A nanobody against the HPt domain-containing protein of Ruegeria profundi

The site on this HPt domain-containing protein from Ruegeria profundi posed a problem of mixed chemistry. Its helices presented leucine, methionine and phenylalanine side chains close to serines, asparagines and charged groups. A binder had to cover the greasy surface without stripping water from polar groups and leaving them unpaired.

Target sequence: MADLPLDADIFDTLQDTMGEGFVEDLVNTFLEEAPGLIKEMKAAMVVGDADKFRRGAHSLKSNANVFGATDLAKQARQLELGGLNSDNGPQIEALEDRYAEASAALIEWRDG

Starting nanobody (VHH): EVQLVESGGGLVQAGGSLRLSCVASGITLDNGLQAWYRQPPGNERDWVATIFSRGEFYADSVKGRFTVSRDNAKNTLYLQMNSLEPEDTATYYCWDVNNQIWGQGTLVTVSS

Folding the sequences together gives this model.
Amino acid sequence: MADLPLDADIFDTLQDTMGEGFVEDLVNTFLEEAPGLIKEMKAAMVVGDADKFRRGAHSLKSNANVFGATDLAKQARQLELGGLNSDNGPQIEALEDRYAEASAALIEWRDG
Amino acid sequence: EVQLVESGGGLVQAGGSLRLSCVASGITLDNGLQAWYRQPPGNERDWVATIFSRGEFYADSVKGRFTVSRDNAKNTLYLQMNSLEPEDTATYYCWDVNNQIWGQGTLVTVSS
Repeated sequence: MADLPLDADIFDTLQDTMGEGFVEDLVNTFLEEAPGLIKEMKAAMVVGDADKFRRGAHSLKSNANVFGATDLAKQARQLELGGLNSDNGPQIEALEDRYAEASAALIEWRDG
Repeated sequence: EVQLVESGGGLVQAGGSLRLSCVASGITLDNGLQAWYRQPPGNERDWVATIFSRGEFYADSVKGRFTVSRDNAKNTLYLQMNSLEPEDTATYYCWDVNNQIWGQGTLVTVSS
């Protein structure tokens, strides 16, 4: 599969604006923190904390958009707007799949 | 309507401190990518500091003296400037990279 998890125009613009070395720093920050955001959303589901769930989704959406991880951002937006509901289990699984795709592409860019 | 409004600039003696604020309306700053830039009189706009998620990044010239932070509840970006030097004299701008929006600037004058 190609690097379709990242919008090339958005990602290239980020590099042109911030410099390739600095984008590596941003990628490292994202990779370190995004799993925690997903974990916080899962914990919020368990205790019924709708606000914490929405804030986690919003944060992940905002972070994904920086890199052009558009599919991840769309899934996070769906969770942000929809909030806690009976579909959250499958929605979180889809979010994790989109994160795995985006993170793999970012890691390949950084390390390749 | 989307805008960023800086405040907190003014005249301060060398060695002093100032805290700049950047209030966003029409967009949410929460965990996005924001930066402070400054433009010394008659010069180009220089990068000062960047915040992304929980990560903070600084130009060498301000590291250890300036701190960038964000209050998500107030939708406000801050720049705490300590140990100010005459070379810090500039108009300071906040920039939201996600939406490509600049503020109008706040003037900081540091007298020797």

All structures and binding outcomes described here came from computation, and none from measurement. Residues are numbered sequentially along each chain, without an antibody numbering scheme. Each trial was made on the best design so far, called the parent sequence, and compared with it.

Trial 1. F52L+R54K changed the nanobody's CDR2, where F52 lay against target L26, T29, F30, N63, V66 and F67, and R54 grazed target E33. Predicted affinity was far lower, and the pair was dropped. The variant could not be placed reliably on the target. Lysine kept the charge of a marginal contact, so losing the ring was the likelier cause, though the two substitutions were not separated.

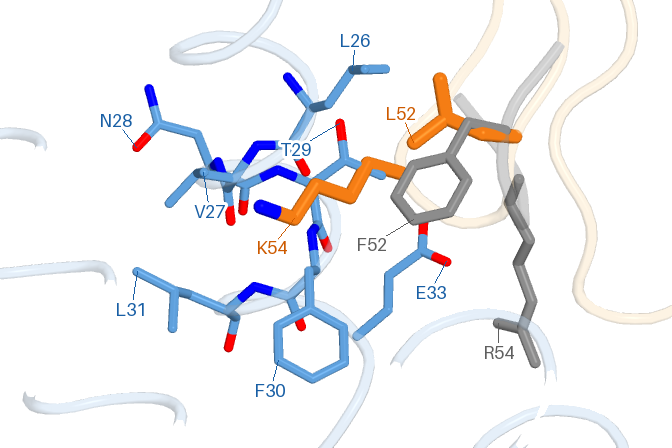
F52L+R54K laid onto the earlier design's pose near target L26, T29, F30 and E33, with old side chains gray, new ones orange and target residues blue. Each close-up shows one of several predicted models, with close polar atoms joined by dashes; the discussion ignores those that don't recur across predictions.

Trial 2. N31G+G55A involved CDR1 residue N31, which hydrogen-bonded to target S59, and CDR2 residue G55, which only brushed target T29 and E33. Predicted affinity was higher, and both entered the parent sequence. The backbone of G31 now hydrogen-bonded to target N63, including its main chain, while A55 rested on T29. Binder D30 gained a backbone bond to target H58, and binder N98 reached target V66. Glycine probably let the loop settle closer and alanine added a little packing, but their shares were unknown.

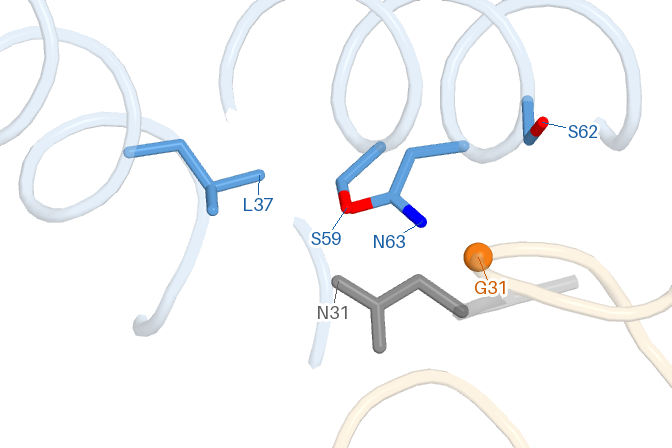
N31G, with target S59, S62 and N63.

Trial 3. R54N replaced a CDR2 arginine that now formed a salt bridge with target E40 and a backbone hydrogen bond to E33. Predicted affinity was essentially unchanged, so the parent sequence stayed. Asparagine kept the backbone bond and leaned on E33. The lost salt bridge had apparently been worth little, as is common for ion pairs exposed to water.

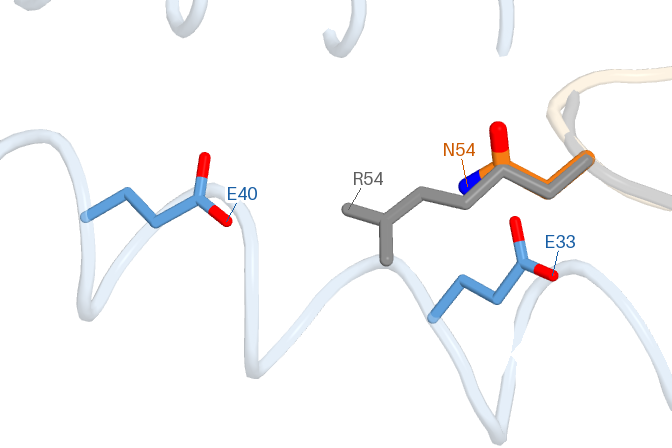
R54N, with target E33 and E40.

Trial 4. F52R put a cation in place of the CDR2 ring that sat among target L26, F30, V66 and F67. The variant had far lower predicted affinity and was discarded. No dependable binding mode emerged. This substitution isolated position 52, and suggested that a flexible, charged side chain could not stand in for a ring on so nonpolar a patch.

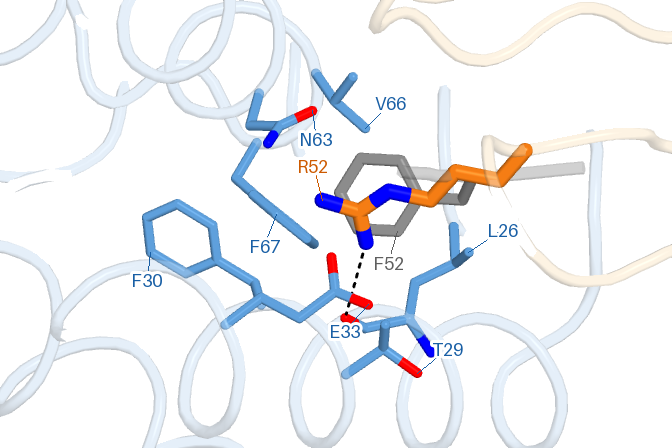
F52R, with target L26, F30, V66 and F67.

Trial 5. F52Q exchanged the same ring, still against target L26, F30 and their neighbors, for a neutral amide. Predicted affinity was again far lower, and F52 remained. The model could not settle on a complex. Charge alone therefore seemed not to explain the arginine result; both side chains lacked phenylalanine's broad hydrophobic face.

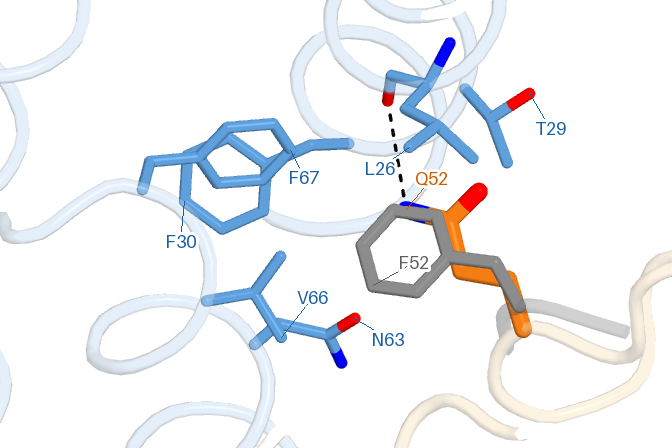
F52Q, with target L26, T29, F30 and F67.

Trial 6. G31S+F52Q altered both the CDR1 glycine bonded to target N63 and the CDR2 ring on the nonpolar patch. The pair was rejected, with far lower predicted affinity. S31 hydrogen-bonded to target S59 instead of N63. Q52 touched target T29 and bonded to the L26 backbone, but no longer reached F30 or F67. Binder T28 and D30 lost their hold on target H58, and new bonds from binder Y37 and N98 did not compensate. Given trial 5, glutamine could have accounted for the loss by itself.

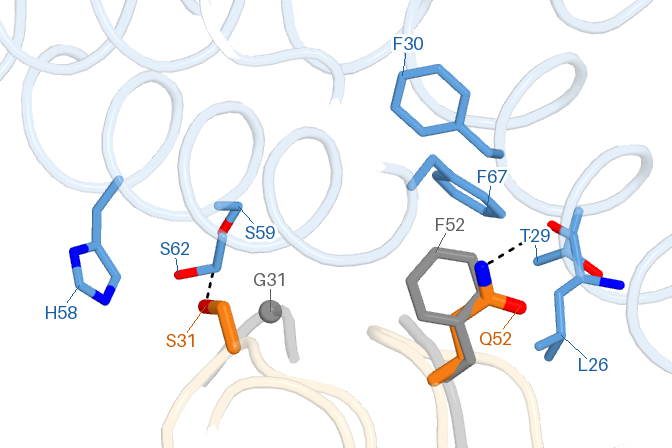
G31S+F52Q, with target L26, T29, F30, H58 and S59.

Trial 7. W95R removed a CDR3 tryptophan that rested on target T17. Predicted affinity held about level, and the substitution was not kept. Arginine scarcely reached T17, and binder N98 slipped off target V66. The same exchange of an aromatic for arginine had been costly at position 52, so the tryptophan's contact was presumably peripheral.

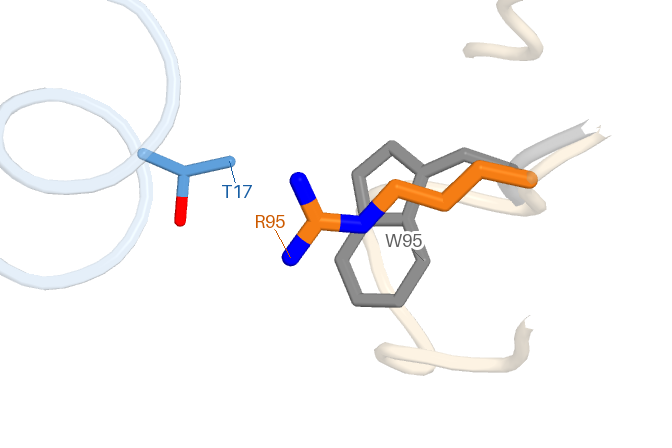
W95R, with target T17.

Trial 8. D30M replaced a CDR1 aspartate that lay against target H58 and made backbone hydrogen bonds to H58 and S62. This gave higher predicted affinity, and M30 joined the parent sequence. Methionine preserved those bonds and packed on target R55 as well as H58. Elsewhere, binder R54 formed a salt bridge with target E33, while binder F52 and N98 lost touch with target V66. A nonpolar chain probably suited the histidine ring and the arginine's hydrocarbon stem better than a short, strongly hydrated carboxylate.

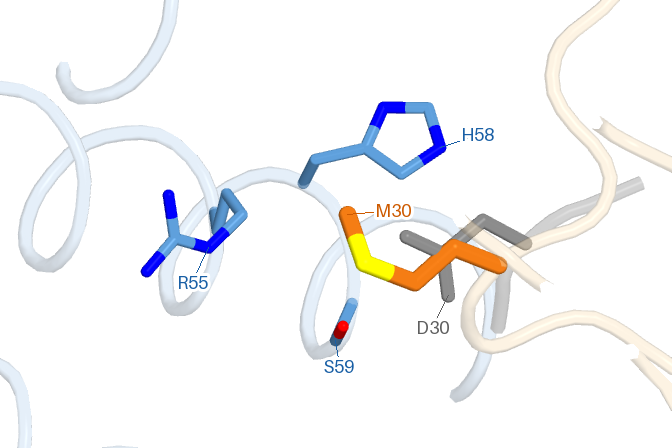
D30M, with target R55, H58 and S59.

Trial 9. R54V took away the CDR2 arginine now paired with target E33. There was no appreciable change in predicted affinity, and arginine was retained. Valine simply rested against E33. As with asparagine earlier, giving up a salt bridge seemed to cost little at this position.

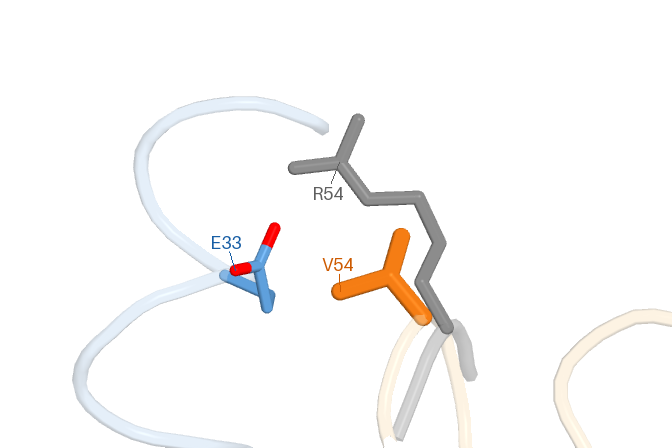
R54V, with target E33.

Trial 10. S53T added a methyl group to the CDR2 serine that hydrogen-bonded to target E33. Predicted affinity matched that of the parent sequence, which stayed in place. Threonine kept the bond, and binder F52 regained target V66. Either hydroxyl appeared to serve, with no evident benefit from the methyl.

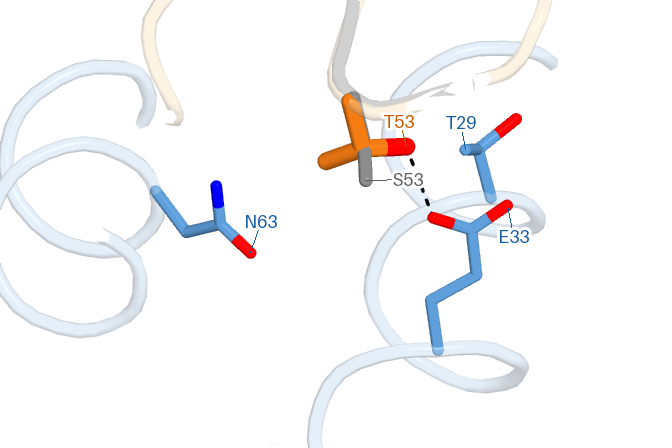
S53T, with target T29, E33 and N63.

Trial 11. L33F+V97I enlarged CDR1 residue L33, which touched target L26 and V66, and CDR3 residue V97, which barely reached target L14. Predicted affinity was about the same, and neither was carried forward. F33 lay on target M18, F22 and L26, giving up V66, while I97 only skimmed L14 and V66. The salt bridge from binder R54 also disappeared. The pair seemed mainly to trade one set of contacts for another, although opposing effects could not be excluded.

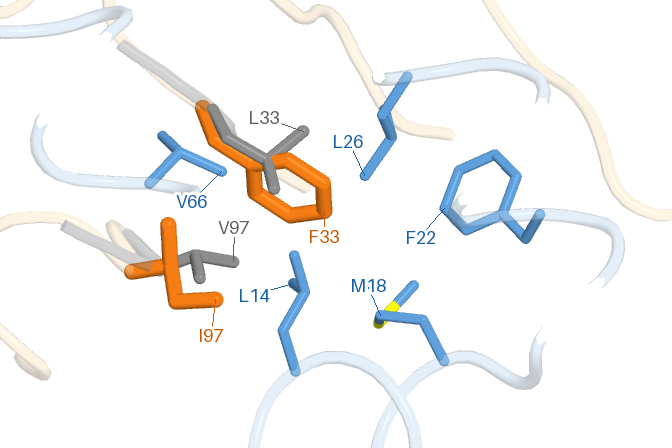
L33F+V97I, with target L14, M18, F22, L26 and V66.

Trial 12. F57Y added a hydroxyl to the CDR2 ring lying on target F22 and D25. It made no real difference to predicted affinity and was not adopted. Tyrosine kept that packing, touched target L26, and hydrogen-bonded to T29 and the D25 backbone. The new bonds may only have repaid the cost of taking those groups away from water.

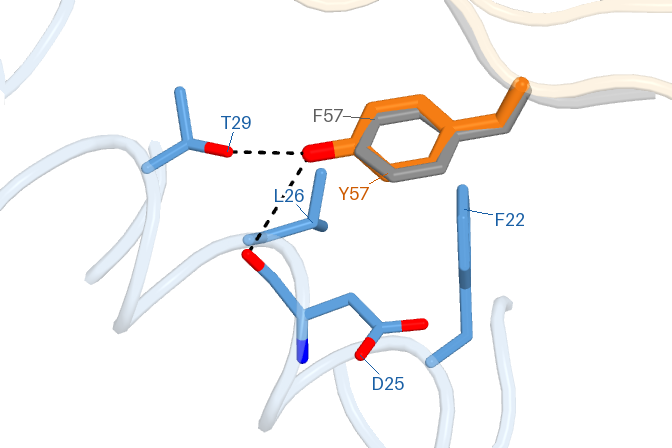
F57Y, with target F22, D25, L26 and T29.

Trial 13. G31T+R54N changed the CDR1 glycine bonded to target N63 and the CDR2 arginine paired with target E33. Predicted affinity was lower, so the parent sequence stood. T31 touched target S59 and bonded to S62, binder G32 took up a bond to N63, and N54 hardly met E33. Binder M30 lost its backbone bonds to target H58 and S62, and binder A55 left target T29. Since R54N had been neutral on an earlier parent sequence, threonine was the likelier cause, perhaps by pushing CDR1 away from the helix.

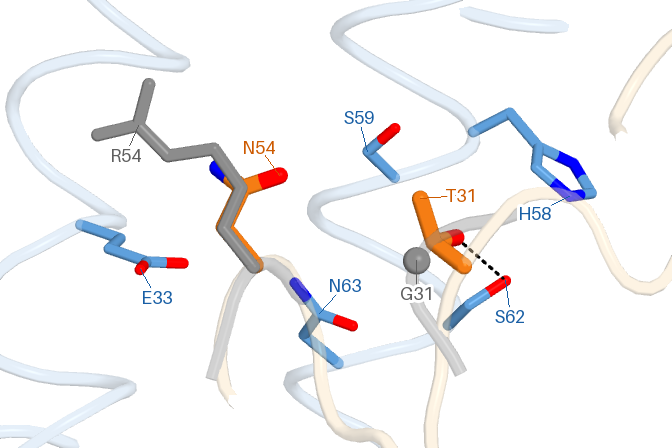
G31T+R54N, with target E33, H58, S59, S62 and N63.

Trial 14. F52R was repeated with M30 present, the CDR2 ring then lying on target L26, T29, F30, N63 and F67. Once more predicted affinity was far lower, and the substitution was dropped. No credible arrangement of the complex was found. The improved CDR1 evidently could not offset replacing this ring with a charge.

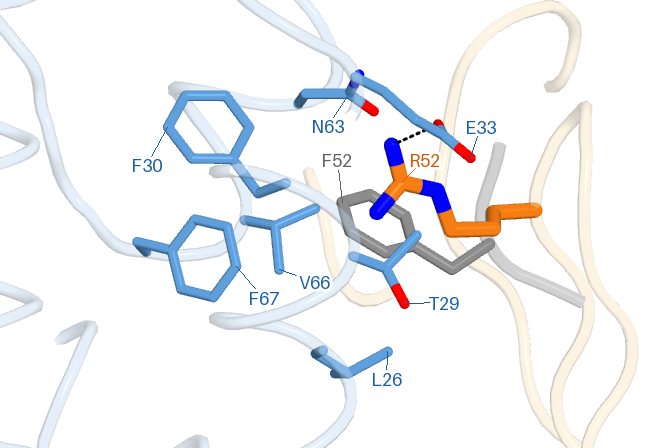
F52R, with target L26, F30, N63 and F67.

Trial 15. G31D+F52T replaced the CDR1 glycine that bonded to target N63 and the CDR2 ring that covered target L26, F30 and F67. The result was far lower predicted affinity, and neither was kept. The nanobody bound differently in the model, with T52 on target F22 and D31 making no consistent contact. Threonine was probably too small to fill the ring's place, though the aspartate may also have contributed.

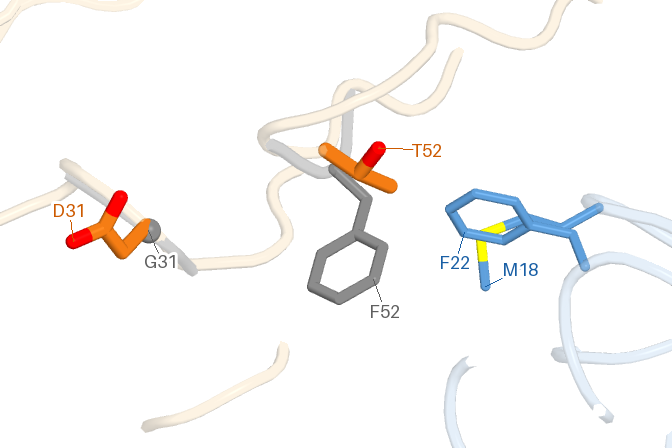
G31D+F52T, with the old binder laid onto the new pose and target M18 and F22 drawn.

Trial 16. V97F put a ring in place of the CDR3 valine that only just reached target L14. Predicted affinity came out higher, and F97 became part of the parent sequence. It packed against target T13, L14 and V66, while binder L33 picked up target M18 and binder F52 recovered V66. Phenylalanine probably spanned a hydrophobic gap that valine, and the isoleucine of trial 11, had been too short to fill.

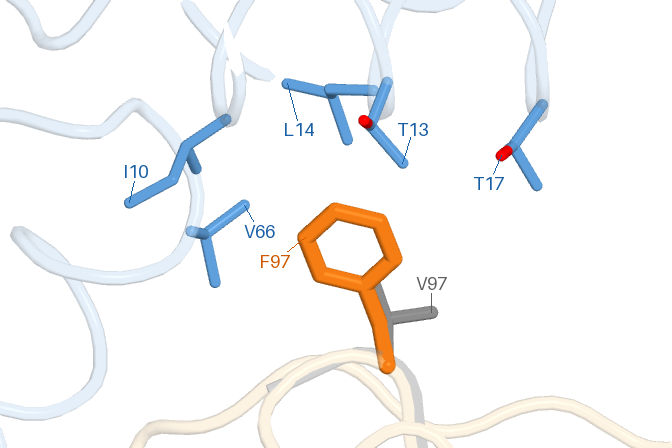
V97F, with target I10, T13, L14, T17 and V66.

Trial 17. G32Y+F57I changed a CDR1 glycine that grazed target S62 and the CDR2 ring on target F22, D25 and L26. Far lower predicted affinity ruled the pair out. The model gave no trustworthy placement, so there were no contacts to explain the loss. Tyrosine may have crowded CDR1, or isoleucine may have covered F22 poorly; neither was tested alone.

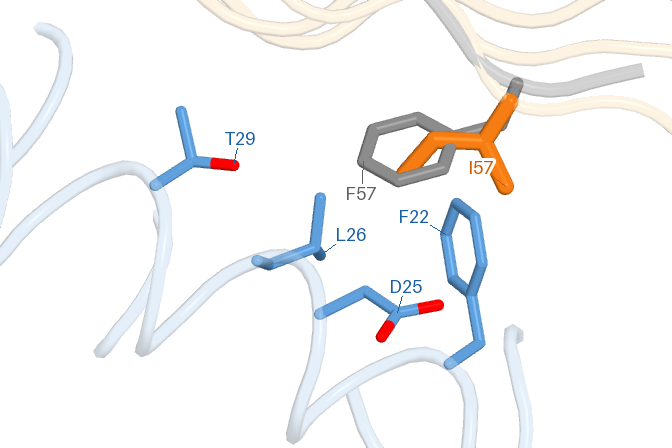
F57I, with target F22, D25, L26 and T29.

Trial 18. M30L replaced the CDR1 methionine lying on target R55 and H58. Predicted affinity was comparable, and methionine stayed. Leucine reproduced the packing and the backbone bonds to target H58 and S62. This suggested that the position rewarded a medium-sized nonpolar side chain, with no special need for sulfur.

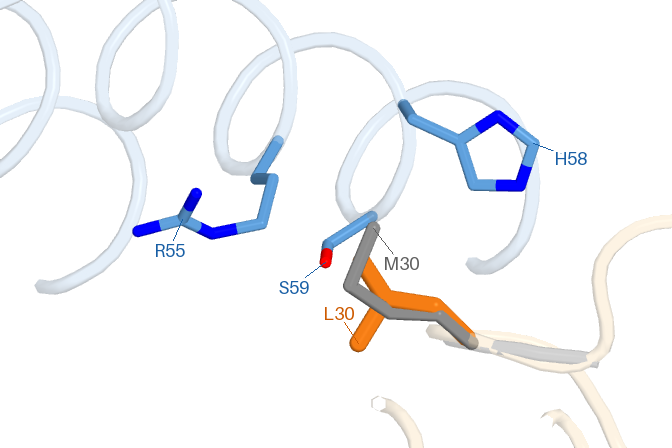
M30L, with target R55, H58 and S59.

The best design overall was that of trial 16, carrying D30M+N31G+G55A+V97F. Its predicted affinity was far higher than that of the starting nanobody, and its interface was modelled with confidence.

Final sequence: EVQLVESGGGLVQAGGSLRLSCVASGITLMGGLQAWYRQPPGNERDWVATIFSRAEFYADSVKGRFTVSRDNAKNTLYLQMNSLEPEDTATYYCWDFNNQIWGQGTLVTVSS

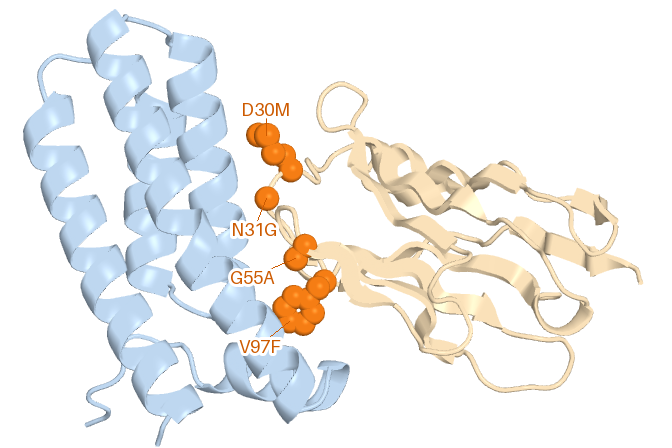
The whole final complex, with the target pale blue, the binder pale orange and the side chains that differ from the start as orange spheres.

For this target, the predictions favored a binder that covered the nonpolar surface with aromatic rings. Binder F52, on target L26, F30, V66 and F67, was the clearest requirement: every variant lacking it had far lower predicted affinity. Binder F97 extended the cover to target T13 and L14, and either phenylalanine or tyrosine served at binder position 57, against target F22.

In CDR1, the predictions favored methionine or leucine at position 30, against target R55 and H58, and glycine at 31, whose backbone bonded to target N63. That glycine arrived together with alanine at binder position 55, on target T29, so the two were best kept as a pair. Serine or threonine suited binder position 53, opposite target E33, while binder positions 54 and 95 tolerated quite different side chains.

The changes to avoid were a polar, charged or smaller residue at binder position 52 and, less certainly, a side chain at 31 or the combination G32Y+F57I. Salt bridges from position 54 and extra hydrogen bonds from position 57 did little for predicted affinity, which responded instead to nonpolar packing and, apparently, to a close fit of the CDR1 backbone.